The target is TATA-box-binding protein from Mesangiospermae.

Target sequence: MQNTIPRYAWDASDSAAVSGSNLLVYKITPQRFAAVIMRIREPKTTALIFASGKMVCTGAKSEQQSKLAARKYARIIQKLGFPAKFKDFKIQNIVGSCDVKFPIRLEGLAYSHGAFSSYEPELFPGLIYRMKQPKIVLLIFVSGKIVITGAKVRDETYTAFENIYPVLTEFRKNQQW

Starting binder sequence: MEIMVFSSNLEPALILLRYIEKNGSKKERKKARKLLKFVERPDLSDEDRLAVIYLAYMGYENGSMDGFDDDDE

Predicted complex (target, then binder):
Amino acid sequence: MQNTIPRYAWDASDSAAVSGSNLLVYKITPQRFAAVIMRIREPKTTALIFASGKMVCTGAKSEQQSKLAARKYARIIQKLGFPAKFKDFKIQNIVGSCDVKFPIRLEGLAYSHGAFSSYEPELFPGLIYRMKQPKIVLLIFVSGKIVITGAKVRDETYTAFENIYPVLTEFRKNQQW
Amino acid sequence: MEIMVFSSNLEPALILLRYIEKNGSKKERKKARKLLKFVERPDLSDEDRLAVIYLAYMGYENGSMDGFDDDDE
């Protein structure tokens, strides 16, 4: 998006007409306006549209669907009367999640891998693991659920999982003593 | 593996978390407030903050913000 969207136009858009079947417009306040929030159902995504004309599209299940959704938002902006153009699309972050199906001893993992790990369960229940190669942040939970963030391409997500999996198995919880 | 794609940096991600804080269910709003406080820690990198925010947003979109949170199980 290259074009600035006037703040007052979005303030006036709190009407139900702008929020039709597939579109929800939300703002904070006119003087503290950060972004207009739009949502579409297919691909199911959320867009943040800034006064500068830049747009952030989130929630797509693939790189291709993210690009498709961004094009759809651009068309909606055009139909609202703004001379919007779709350009400069870039994937900024790919997030993967999976479940290894076994519980993990987070205390032991954090102790053994202290240089990479932050684990303070009274503040946040997941272990934050900062992998250096690839440069990826993982969230690891006692349940065996894993979140992998920071990838620019899908292969980095898969590589990070392959690298962490032996560590997860080494600290499998459920050992009887 | 489930993949979700984000085209954002820290400031847009914070806006998404604040959206959940205001528009989520009672439980989702409470979780979002707790996470907003957590990501204000000065010892976190922006990458750490993004990881936590994206976890919250994935849970919100999938209808379960507590699926990755041991406190709520």

Every structure and outcome here is a computed view of the interface, not a laboratory measurement.

## Candidate 1: helix 3

What does Y60E do to the starting binder, whose Y60 only grazes target R39?

The candidate is predicted to bind worse, so the start remains the running best. No reliable pose emerges, and the faint original contact does not explain the loss.

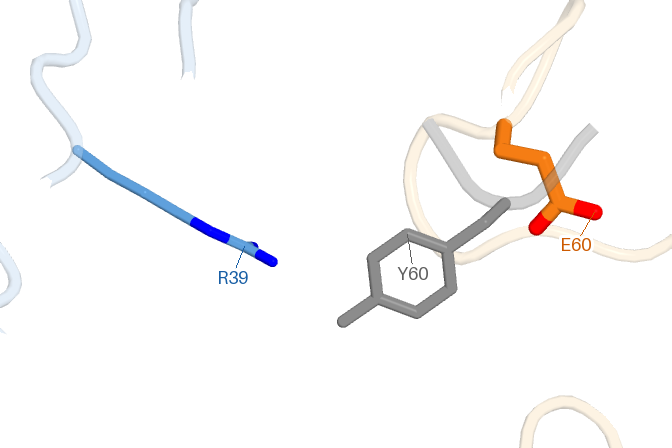
Y60E beside target R39, with the old side chain gray, the new one orange and target residues blue. Only one of the repeated predictions is pictured each time, with dashes for its possible hydrogen bonds; the text follows the consensus of the predictions, so the two can differ.

## Candidate 2: helix 1

How does I15L+Y19W fare, where binder I15 rests against target L48 and F50, and binder Y19 against Y26 and I37?

The pair is expected to hurt and is dropped. Its pose is uncertain. Reshaped or bulkier side chains may fit these target strands poorly, but either edit could be responsible.

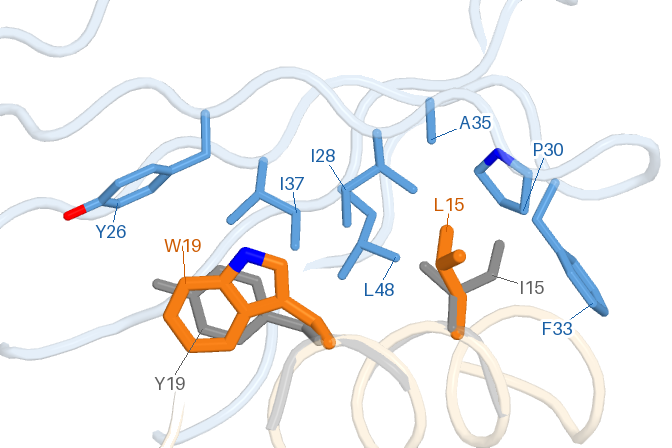
I15L+Y19W near target Y26, I37 and L48.

## Candidate 3: strand 1 and helix 4

What comes of V5W+D70F? Binder V5 pairs with the target backbone at G59 and A60 and touches S62, S66 and I91, while binder D70 hydrogen-bonds to the backbone of V142.

Predicted affinity is about unchanged, and neither edit is kept. W5 preserves the pairing and reaches further, including to target I94 and R154, while F70 lies against F141 and K145. Contacts lost by neighboring binder strand residues may offset these gains.

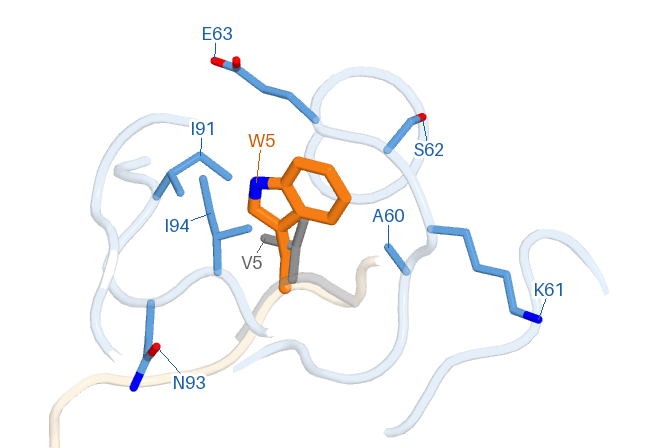
V5W among target A60, S62, I91 and I94.

## Candidate 4: the loop after strand 1

What happens with S8D, when the binder's serine rests against target V56?

The candidate is predicted to bind far better and becomes the running best. D8 contacts target Q92, hydrogen-bonds to N93 and forms a salt bridge with K152. Engaging this polar patch probably anchors the end of the binder's strand.

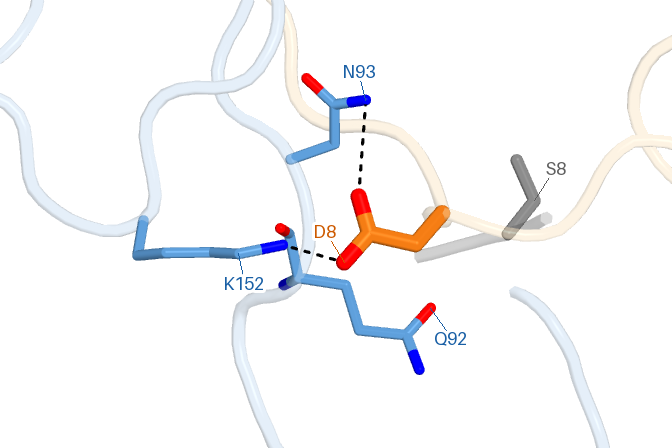
S8D with target Q92, N93 and K152, the old binder laid onto the new pose.

## Candidate 5: helices 2 and 3

Binder F38 covers target L123, F124 and I128, while binder N62 just brushes K61. What follows from F38V+N62Q?

A large reduction in affinity is expected, so both are discarded. V38 reaches only target F124, Q62 makes no lasting contact, and binder R41 loses its salt bridge to E120. Poorer coverage of a hydrophobic patch is a plausible cause, though neither edit is tested alone.

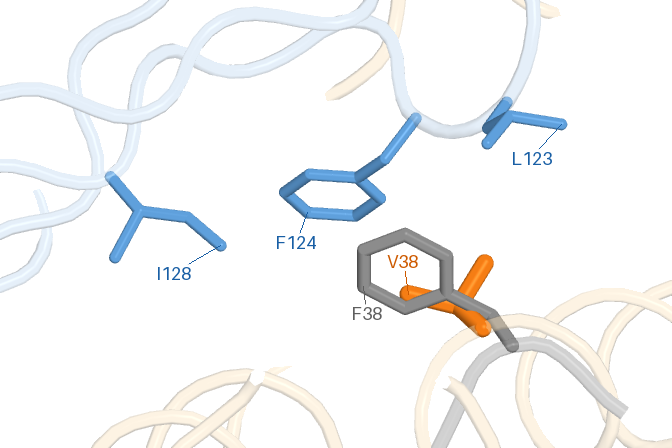
F38V beside target L123, F124 and I128.

## Candidate 6: strand 1 and helix 1

What about V5I+Y19F, with binder V5 now touching target S66 and I91, and binder Y19 touching Y26, I37 and R39?

Together they are expected to enhance affinity, and both enter the running best. I5 keeps the backbone pairing and adds packing against target A60, S62 and I94, while F19 retains the tyrosine's partners. Isoleucine may fill the site more snugly, but the credit cannot be divided.

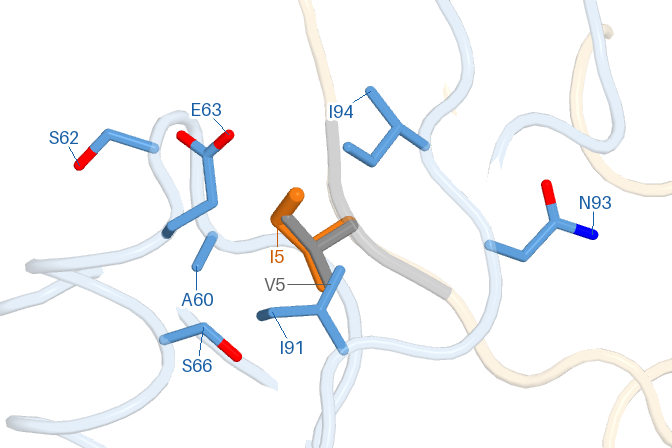
V5I among target A60, S62, S66, I91 and I94.

## Candidate 7: strand 1

Binder F6 lies over target T58 and V95 and pairs with the backbone of N93. How does F6E affect binding?

The candidate is predicted to bind much worse and is set aside. E6 keeps those contacts and even hydrogen-bonds to the backbone of target G59. The likely cost is burying a charge where an aromatic ring sat.

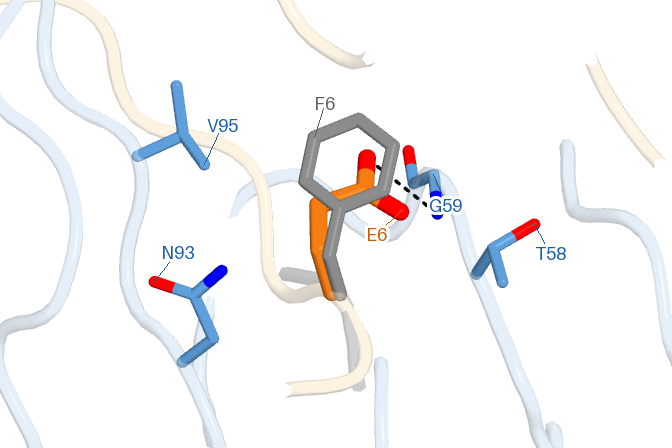
F6E with target T58, G59, N93 and V95.

## Candidate 8: helices 1 and 4

What is the effect of L16N+D70E, where binder L16 meets target L48 and T58, and binder D70 now touches P125?

These edits are expected to hurt badly, and neither stays. N16 loses target T58, while E70 hydrogen-bonds to the backbone of S143. A polar amide may suit the greasy L48 surface poorly, although its effect is not isolated.

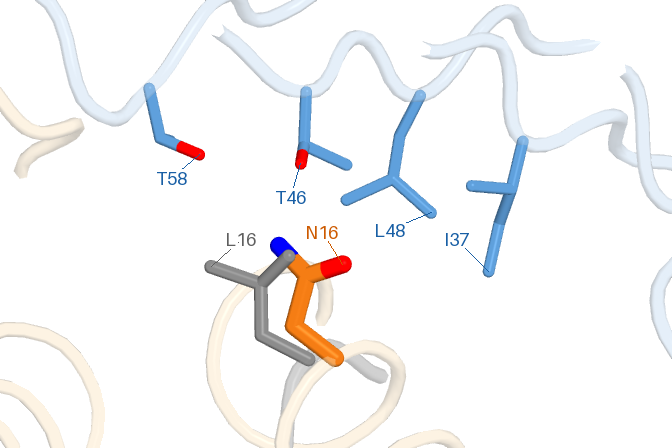
L16N near target L48 and T58.

## Candidate 9: helix 4

Does S64T matter, given that binder S64 has no persistent contact with the target?

Little change in affinity is expected, and the running best stands. T64 also stays clear of the target. Nearby backbone hydrogen bonds to target S143 and K145 disappear, apparently at little cost.

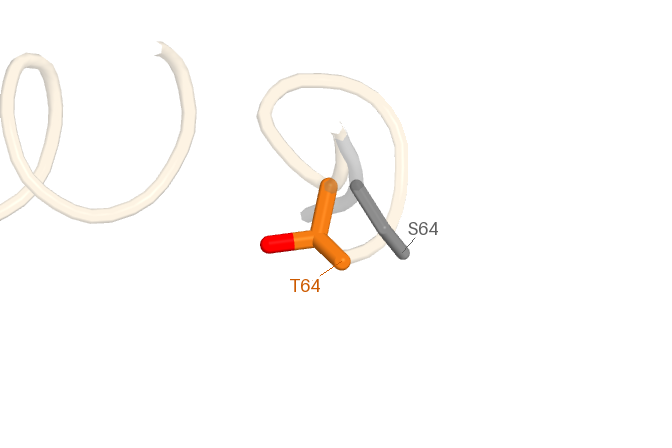
S64T, with no target residue close enough to draw.

## Candidate 10: the loop after strand 1, and helix 3

Binder D8 engages target Q92 and K152, and binder D48 touches I128 and forms a salt bridge with R130. Where does D8S+D48E lead?

The candidate is predicted to bind far worse and is abandoned. E48 keeps its contacts and adds target V137, whereas S8 falls back onto V56. Since this undoes the large predicted gain of S8D, the serine is the likelier cause.

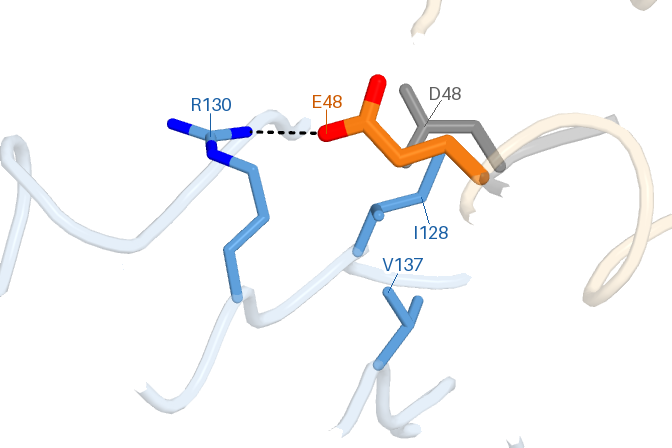
D48E with target I128, R130 and V137.

## Candidate 11: the loop after strand 1

What does D8Q do, putting a neutral amide in place of the binder aspartate that contacts target Q92 and K152?

It is predicted to bind about as well, and D8 stays. Q8 loses the salt bridge but keeps the packing and backbone hydrogen bond with target Q92. Aspartate and glutamine share these contacts and serine lacks them, suggesting that reaching Q92 matters more than charge.

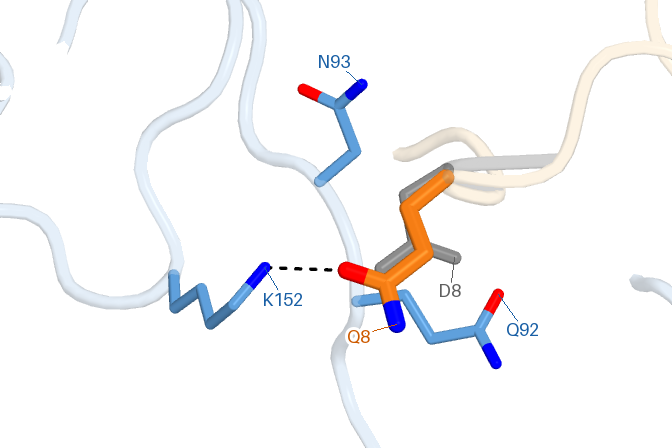
D8Q with target Q92, N93 and K152.

## Candidate 12: the N-terminus and helix 3

How does M1E+Y57F turn out? Binder M1 nestles among target G96, C98, I148, T157 and F161, and binder Y57 hydrogen-bonds to T46.

The pair is expected to reduce affinity sharply and is not kept. E1 leaves the largely nonpolar pocket, making only a backbone pairing with target S97, and F57 lacks the hydroxyl for its hydrogen bond. Either loss could contribute.

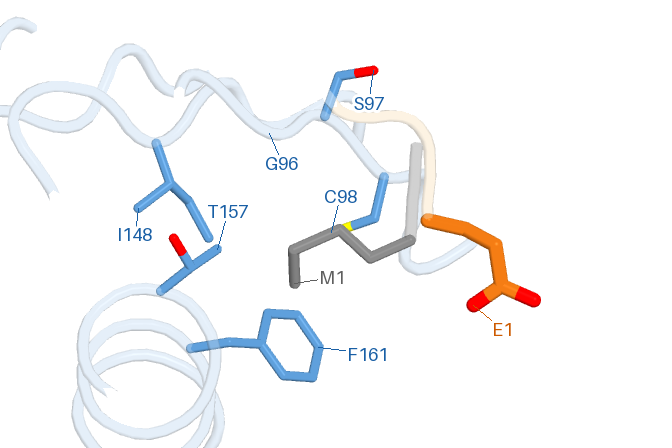
M1E near target C98, I148, T157 and F161.

## Candidate 13: helix 4

Binder D69 makes only glancing contact with target P125. What does D69N change?

The edit is expected neither to help nor to hurt, and is left out. N69 forms no stable contact, so this charge seems to matter little.

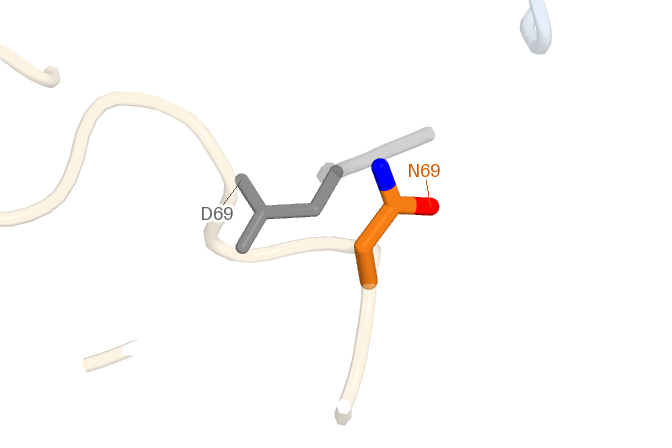
D69N, with no target residue near enough to show.

## Candidate 14: strand 1

What results from I5D+F6L, when binder I5 fits against target residues including I91 and I94, and binder F6 against T58 and V95?

Far worse binding is predicted, and the running best is unchanged. No dependable pose is found. Aspartate plausibly suits both the strand and its nonpolar neighbors poorly, though losing the aromatic ring may also count.

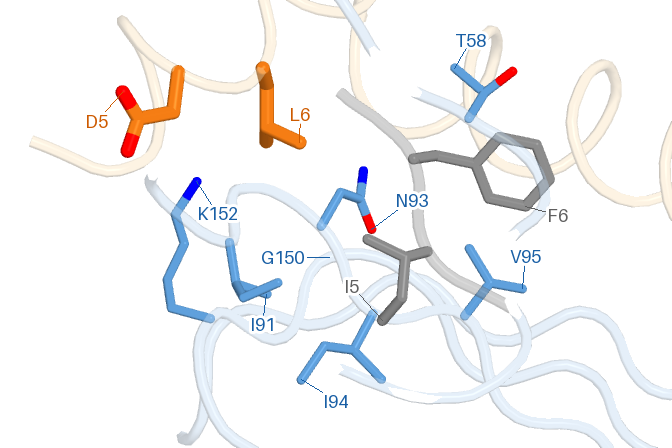
I5D+F6L near target T58, I91, I94 and V95, the variant laid onto the earlier design's pose.

## Candidate 15: helices 3 and 4

Binder L55 touches target F124, L139 and F141, while binder S64 sits off the interface. How does L55R+S64T compare?

It is predicted to bind better and becomes the running best. R55 keeps target L139 and F141 and trades F124 for V147, while T64 remains without a steady partner. S64T alone made little difference, so L55R probably drives the gain. Arginine's long hydrocarbon stem may pack here while its charged tip stays exposed, though the contacts do not settle this.

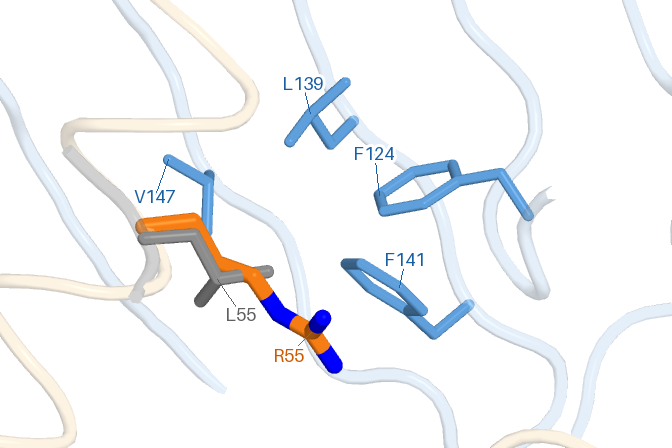
L55R with target F124, L139, F141 and V147.

## The resulting design

The overall best carries V5I+S8D+Y19F+L55R+S64T. It has a confidently modelled interface and is predicted to bind far better than the start.

Final binder sequence: MEIMIFSDNLEPALILLRFIEKNGSKKERKKARKLLKFVERPDLSDEDRLAVIYRAYMGYENGTMDGFDDDDE

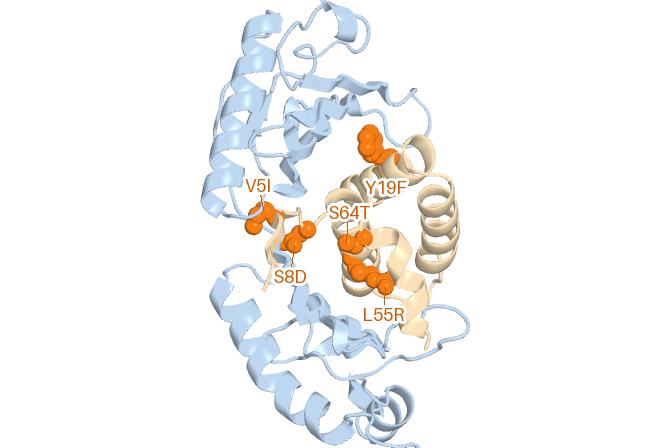
The final complex, with the target pale blue, the binder pale orange and side chains that differ from the start as orange spheres.

## What the target wants

The predictions favor a binder strand paired with the target's backbone, with a nonpolar residue such as isoleucine at binder position 5 and phenylalanine at 6. Position 8 does best with a polar side chain that reaches target Q92, either aspartate or glutamine. Arginine is favored over leucine at 55, against target L139, F141 and V147.

Paired edits give less certain support for keeping hydrophobic M1, I15, L16 and F38 in the binder, along with phenylalanine at 19 and the hydroxyl of Y57. Binder positions 64 and 69 tolerate conservative edits.

The predictions disfavor serine at 8, glutamate at 6 or 60, and probably acidic or polar replacements at 1, 5 and 16. An added hydrogen bond is not expected to make up for a charge buried against a nonpolar surface.